Student: The target is 3-dehydroquinate dehydratase: MSAKAKILLVNGPNLNLLGRREPGHYGHHTLDSIVQNMKNTANSADVELEHIQSNAEHELIDAIHSTDANFIIINPAAFTHTSVAIRDAILGVAIPFIEVHLSNVHAREPFRHHSYFSDKAVGVICGLGADGYQFALKSAINRLQGPSA

The starting nanobody, numbered sequentially along its chain, is: QVQLVESGGGLVQAGGSLRLSCAASGRTLWLSAMGWFRQAPGKEREFVAAIDLRGGNTYYADSVKGRFTISRDNAKNTVYLQMNSLKPEDTAVYYCAARVRRSKDFREESFDYWGQGTQVTVSS

This is the structural model for those sequences.
Amino acid sequence: MSAKAKILLVNGPNLNLLGRREPGHYGHHTLDSIVQNMKNTANSADVELEHIQSNAEHELIDAIHSTDANFIIINPAAFTHTSVAIRDAILGVAIPFIEVHLSNVHAREPFRHHSYFSDKAVGVICGLGADGYQFALKSAINRLQGPSA
Amino acid sequence: QVQLVESGGGLVQAGGSLRLSCAASGRTLWLSAMGWFRQAPGKEREFVAAIDLRGGNTYYADSVKGRFTISRDNAKNTVYLQMNSLKPEDTAVYYCAARVRRSKDFREESFDYWGQGTQVTVSS
């Protein structure tokens, strides 16, 4: 059914290891559990959620190029600080997006303080763990549907 | 979930101009594009023009380039088609169309919502 809005969730490198490493930064949620909870939230609002996670920059770029989504939620992970290519892919398709980080990148190493995405994002959510994904999702849904009747 | 209402059709002499309007109501924030198609008697519905509601890019069929201009008023959820230098072959029912998901093509199958149509008749 093509009349249903779609949000594309993009997760960058190493996020497939959530719940298995570095609990202090990422908590105990697996990526699969975060995505499933987001799909449940989107389904309740009659919005489709599509997800890609990849360690390969070109796979993320190709997914962005080919998507029919109306909105993007992206956690670029390490590509936040290095990838002009993914930045240019999002700007090229002109799809609005929210940037998400599990950790507070501003409280980490100096090289994590700059983002190739934040200046063009609708908004940035960082440091709120798995909740940040849900907040981004609710914001995206509100922007797509407008106020409830 | 989206209703489209056209207006502005009518009879005009060749070389004249008309401006069509399409007002959208309902869940209009879901829409990625709006546009116009037309259908002359005995012919298939054909693409005329479209506007991308996010980036504002406009697209035109070759037969109308330079003569027709599509524009929008986001405050009123309305799209306009300014038709200049009209020819008898522009005679058709003009349909407003809208779609939710992005698409790279302008085939009528990529559009989800349609208006009832408005007649444009260009006399010689």

Tutor: All structures and outcomes here are computed predictions, with no experimental check behind them.

Student: Say we engineer L29G/D52N into the binder. Its Leu29, in CDR1, grazes the target's Arg143, Leu144 and Gly146, while Asp52, in CDR2, has no steady contact. Gain, loss, or no real change?

Tutor: No real change is predicted, so we keep the starting design. Gly29 brushes the same stretch and Asn52 still has no steady partner, suggesting that neither old side chain contributes much here.

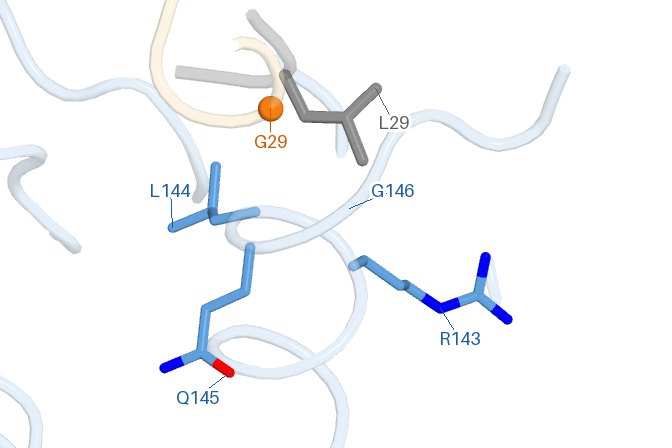
L29G beside target Arg143 to Gly146, with the old side chain gray, the new one orange and target residues blue. Only one of the repeated predictions is pictured each time, with dashes for its possible hydrogen bonds; the text goes by what most predictions agree on, which may be fewer bonds.

Student: What happens with R101P/Y113K in CDR3? Arg101 forms salt bridges with target Glu48 and Asp68, hydrogen-bonds to the Lys4 backbone and lies against Lys6. Tyr113 only brushes Ala3.

Tutor: Predicted binding gets weaker, and we drop both edits. No reliable binding arrangement emerges. Proline cannot form those salt bridges, a plausible cause, though Lys113 may contribute.

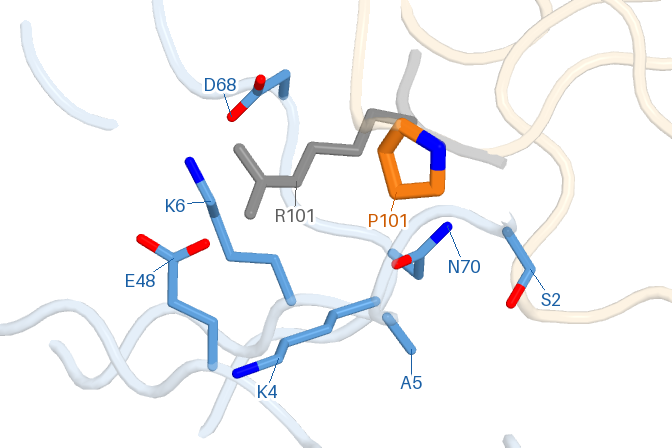
R101P with target Lys4, Lys6, Glu48 and Asp68.

Student: Is W30M/D112N expected to enhance or reduce affinity? Trp30, in CDR1, rests against target Ala3 to Ala5, Leu144 and Gln145, and hydrogen-bonds with Asn70 and Leu144. Asp112, in CDR3, grazes Ser2 and Ala3.

Tutor: It is expected to be enhancing, and becomes the best design so far. Met30 keeps the Asn70 bond and Leu144 packing, while Asn112 rests on Ala3 and bonds to the backbones of target Met1 and Ser2. Binder Arg27, Leu29 and Arg54 also gain packing. A slimmer residue 30 may let the loops settle, or the neutral amide may suit the target's N-terminus.

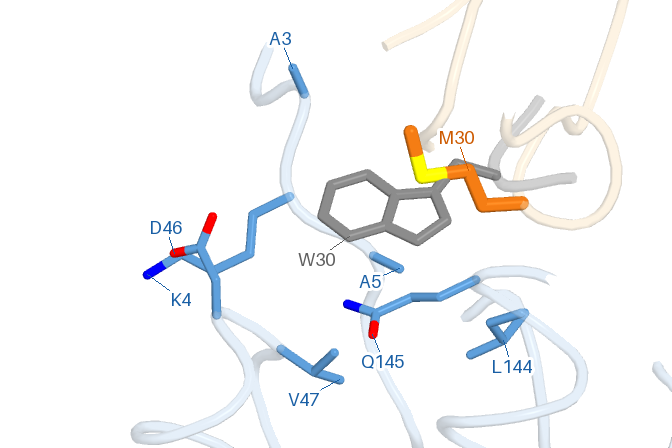
W30M among target Ala3, Lys4, Ala5, Leu144 and Gln145.

Student: Suppose we introduce G55D/R102G. Gly55, in CDR2, skims target Ala94. Arg102, in CDR3, lies against Asp68 and Ile95 and bonds to the Thr67 backbone. What would happen?

Tutor: Binding would probably weaken, so neither stays. Asp55 still only skims Ala94, Gly102 makes just a backbone bond with Asp68, and binder Val100 loses contact with Ala5. Removing the long side chain beside an acidic residue may be the cost, but the edits aren't separated.

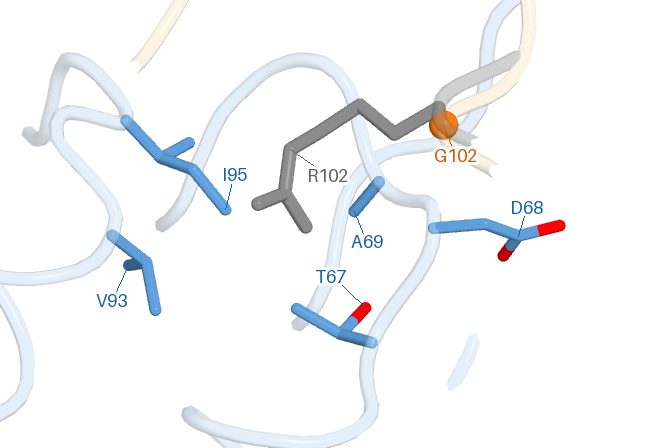
R102G with target Thr67, Asp68 and Ile95.

Student: Say we make L29G/R54F. Leu29 now leans on target Arg143, and Arg54, in CDR2, on Ala94 and Pro96. Gain, loss, or no real change?

Tutor: A predicted gain, giving a new best design so far. Phe54 covers Asn70, Ala94 and Pro96, a largely nonpolar patch that should suit an aromatic ring. Gly29 bonds backbone to backbone with Gly146, and binder Thr28 bonds to the Ser148 backbone. L29G made no evident difference in its earlier pairing, so credit remains uncertain.

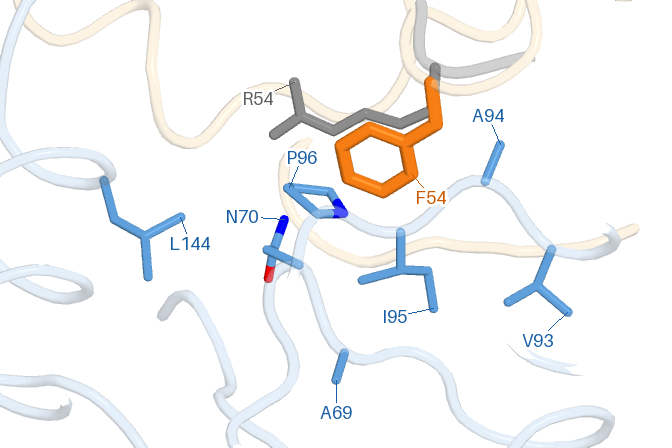
R54F beside target Asn70, Ala94, Ile95 and Pro96.

Student: What happens if we go with S32N/D52N? Ser32, in CDR1, lightly touches target Asn70, and Asp52 still has no steady partner.

Tutor: Binding gets weaker in the prediction, so both are discarded. Neither asparagine makes a lasting contact, although binder Arg102 gains packing on Val93. The contacts don't explain the decline.

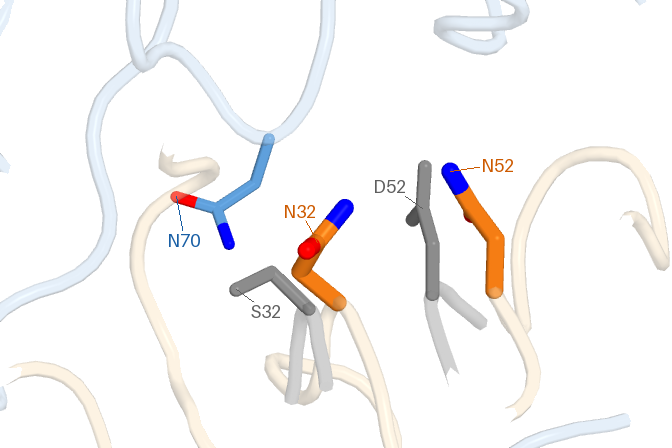
S32N/D52N with target Asn70.

Student: Is G55S expected to enhance or reduce affinity? Gly55 has only that glancing contact with target Ala94.

Tutor: It is expected to enhance it, and joins the best design so far. Ser55 still just grazes Ala94, while binder Arg102 loses its Thr67 and Ile95 contacts and Asn112 its Ser2 bond. Nothing there accounts for the gain; perhaps serine steadies the loop.

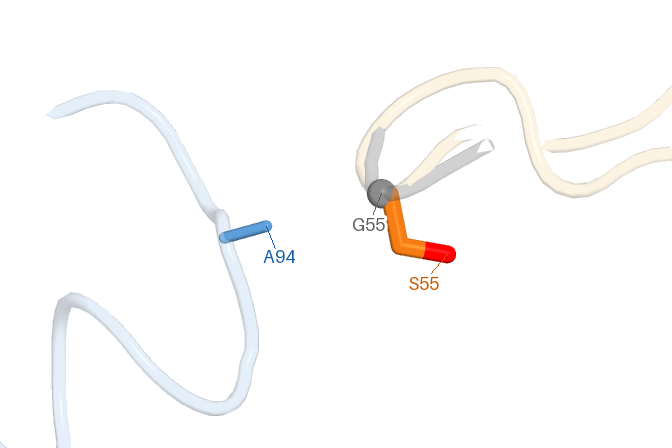
G55S near target Ala94.

Student: Suppose G26T/R27F goes into CDR1. Gly26 brushes target Gly146 and Pro147, and Arg27 rests on Gln145. What would happen?

Tutor: Binding would probably weaken, and we leave both out. Thr26 has no steady contact. Phe27 spreads over Arg143, Gln145 and Gly146, but binder Thr28 and Gly29 lose their bonds to Gly146, and Thr28 its bond to the Ser148 backbone. The added packing apparently doesn't repay that loss.

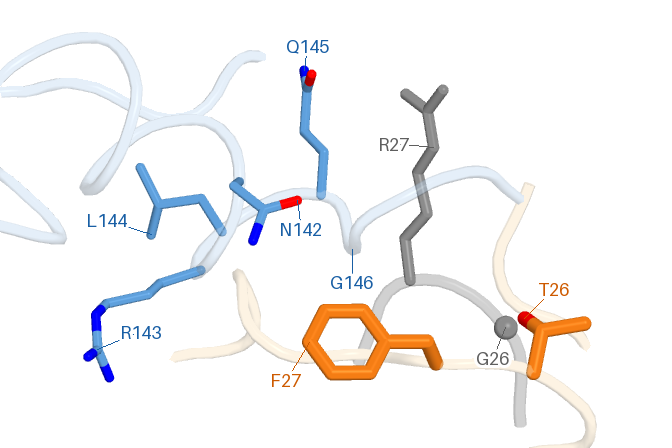
G26T/R27F with target Arg143 to Gly146.

Student: Say we engineer in R101Y alone. Arg101 still pairs with target Glu48 and Asp68 and contacts Lys4 and Lys6. Gain, loss, or no real change?

Tutor: A large predicted loss, so arginine stays. The variant has no dependable placement on the target. This single edit shows that the position matters: tyrosine offers bulk and a hydroxyl, but the two acids seem to need a positive charge, even with Lys6 nearby.

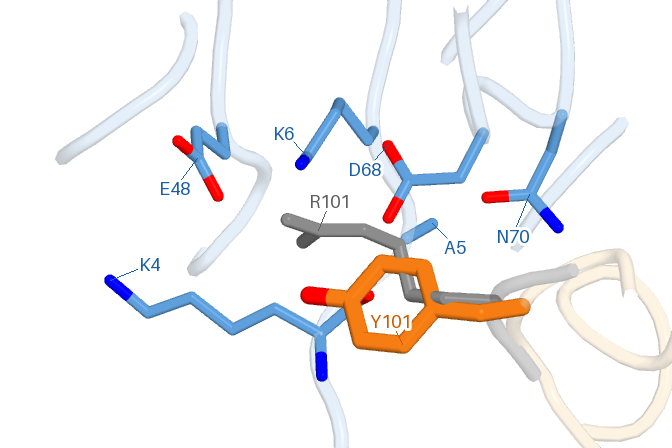
R101Y with target Lys4, Lys6, Glu48 and Asp68.

Student: What happens with G29L/M30W, restoring two starting residues? Gly29 bonds to the backbone of target Gly146. Met30 lies against Leu144 and makes backbone bonds with it and Asn70.

Tutor: Predicted binding gets much weaker, and we keep glycine and methionine. Leu29 meets Leu144, and Trp30 covers Lys4, Ala5, Leu144 and Gln145. However, the backbone bonds to Gly146 and Ser148 disappear, as does binder Arg27's packing on Gln145. The combined bulk probably disrupts CDR1's fit against the target's C-terminal tail.

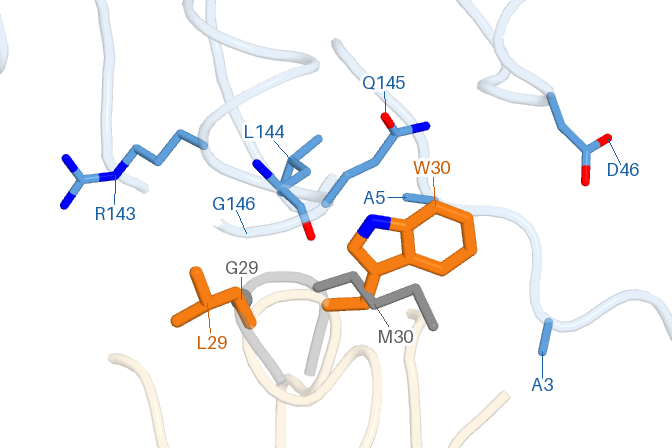
G29L/M30W with target Ala5 and Arg143 to Gly146.

Student: Is G26T/R101E expected to enhance or reduce affinity? Gly26 skims target Gly146 and Pro147, and Arg101 bridges Glu48 and Asp68.

Tutor: It is expected to be strongly reducing, so neither is adopted. No convincing complex is predicted. Glutamate would face two like charges, which fits the other replacements of Arg101, although Thr26 may add to the cost.

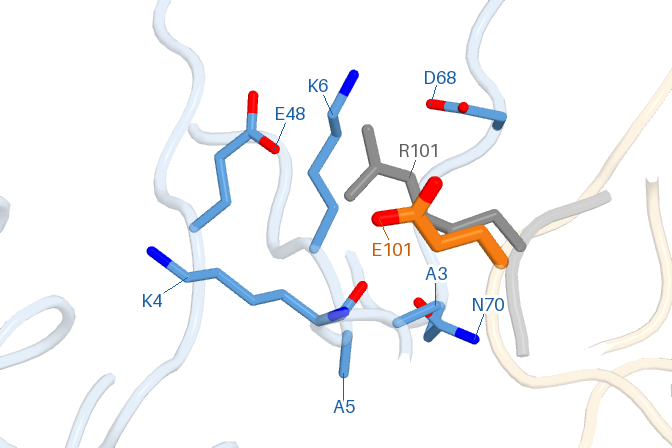
R101E laid onto the earlier design's pose, with target Lys6, Glu48 and Asp68.

Student: Suppose we introduce S32T/R102L. Ser32 grazes target Asn70, while Arg102 now lies against Asp68 and bonds to the Val93 backbone. What would happen?

Tutor: Binding would probably weaken sharply, so both are set aside. The binder's position becomes uncertain. Leucine, like glycine, offers no positive charge or side-chain hydrogen bond, though threonine's extra methyl could also interfere.

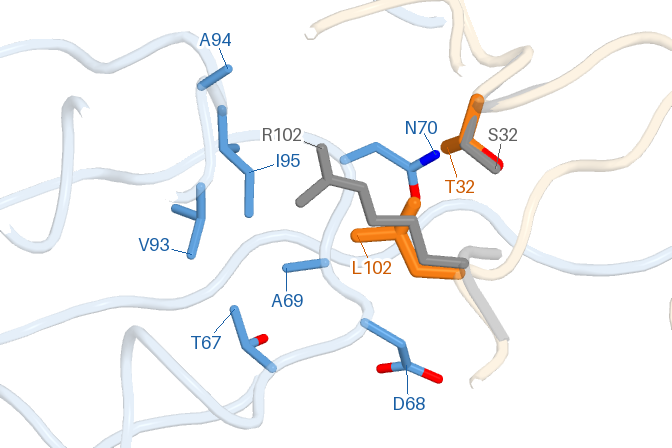
S32T/R102L laid onto the earlier design's pose, with target Asp68, Asn70 and Val93.

Student: Say we make G29S/N112D. Gly29 has its backbone bond with target Gly146, and Asn112 sits against Ala3. Gain, loss, or no real change?

Tutor: A large predicted loss, and the best design so far stands. Asp112 still sits against Ala3. Ser29 touches Leu144 and bonds to the Gly146 backbone, but the backbone-to-backbone bonds from binder residues 28 and 29 to Gly146 are gone. Even a small side chain may disturb this fit, though the restored charge at 112 could matter too.

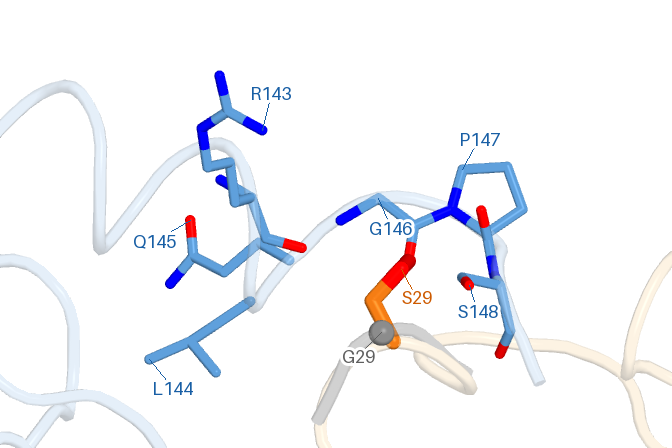
G29S beside target Leu144, Gly146 and Ser148.

Student: What happens with G29T/V100E? Gly29 pairs with target Gly146. Val100, in CDR3, nestles against Ala3 and Ala5, and its backbone bonds to Asn70.

Tutor: Predicted binding gets far weaker, so we take neither. No trustworthy arrangement appears. Threonine may crowd the tail, and glutamate puts a charge against two nonpolar alanines; either could be responsible.

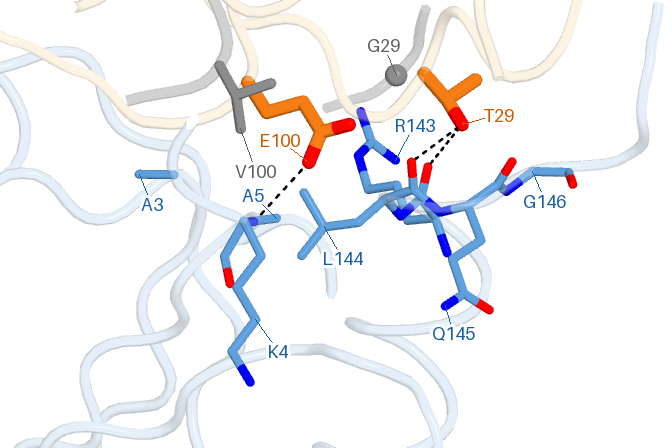
G29T/V100E with target Ala3, Ala5, Leu144 and Gly146.

Student: Is F54W expected to enhance or reduce affinity? Phe54 lies across target Asn70, Ala94, Ile95 and Pro96.

Tutor: It is expected to reduce it greatly, so phenylalanine stays. Trp54 retains packing only on Pro96. With no other edit involved, the likely reason is that the larger ring cannot seat itself on this patch.

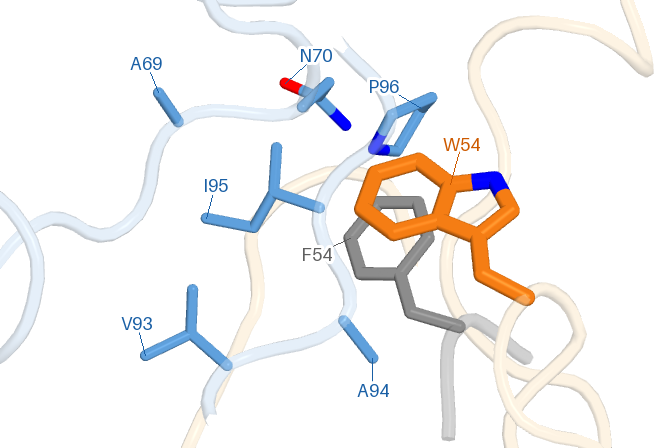
F54W beside target Asn70, Ala94, Ile95 and Pro96.

Student: Which design is best overall?

Tutor: The one carrying L29G/W30M/R54F/G55S/D112N, predicted to bind far better than the start: QVQLVESGGGLVQAGGSLRLSCAASGRTGMLSAMGWFRQAPGKEREFVAAIDLFSGNTYYADSVKGRFTISRDNAKNTVYLQMNSLKPEDTAVYYCAARVRRSKDFREESFNYWGQGTQVTVSS

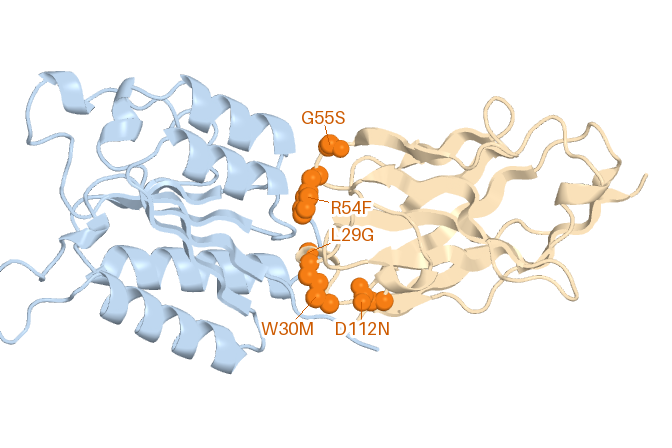
The final complex, with the target pale blue, the binder pale orange and side chains that differ from the start as orange spheres.

Student: What does this target want from a binder?

Tutor: The predictions favor arginine at binder position 101, facing target Glu48 and Asp68, and phenylalanine at 54, covering Asn70 and Ala94 to Pro96. Single edits support both, and they also favor serine over glycine at 55, for unclear reasons.

On evidence from paired edits, they favor Gly29 and flexible Met30, which let CDR1 hydrogen-bond along the target's tail from Leu144 to Ser148. They also favor Arg102 beside Asp68, nonpolar Val100 against Ala3 and Ala5, and neutral Asn112 by Ala3. They argue against losing either CDR3 arginine, enlarging the ring at 54, or adding CDR1 bulk that trades backbone hydrogen bonds for packing.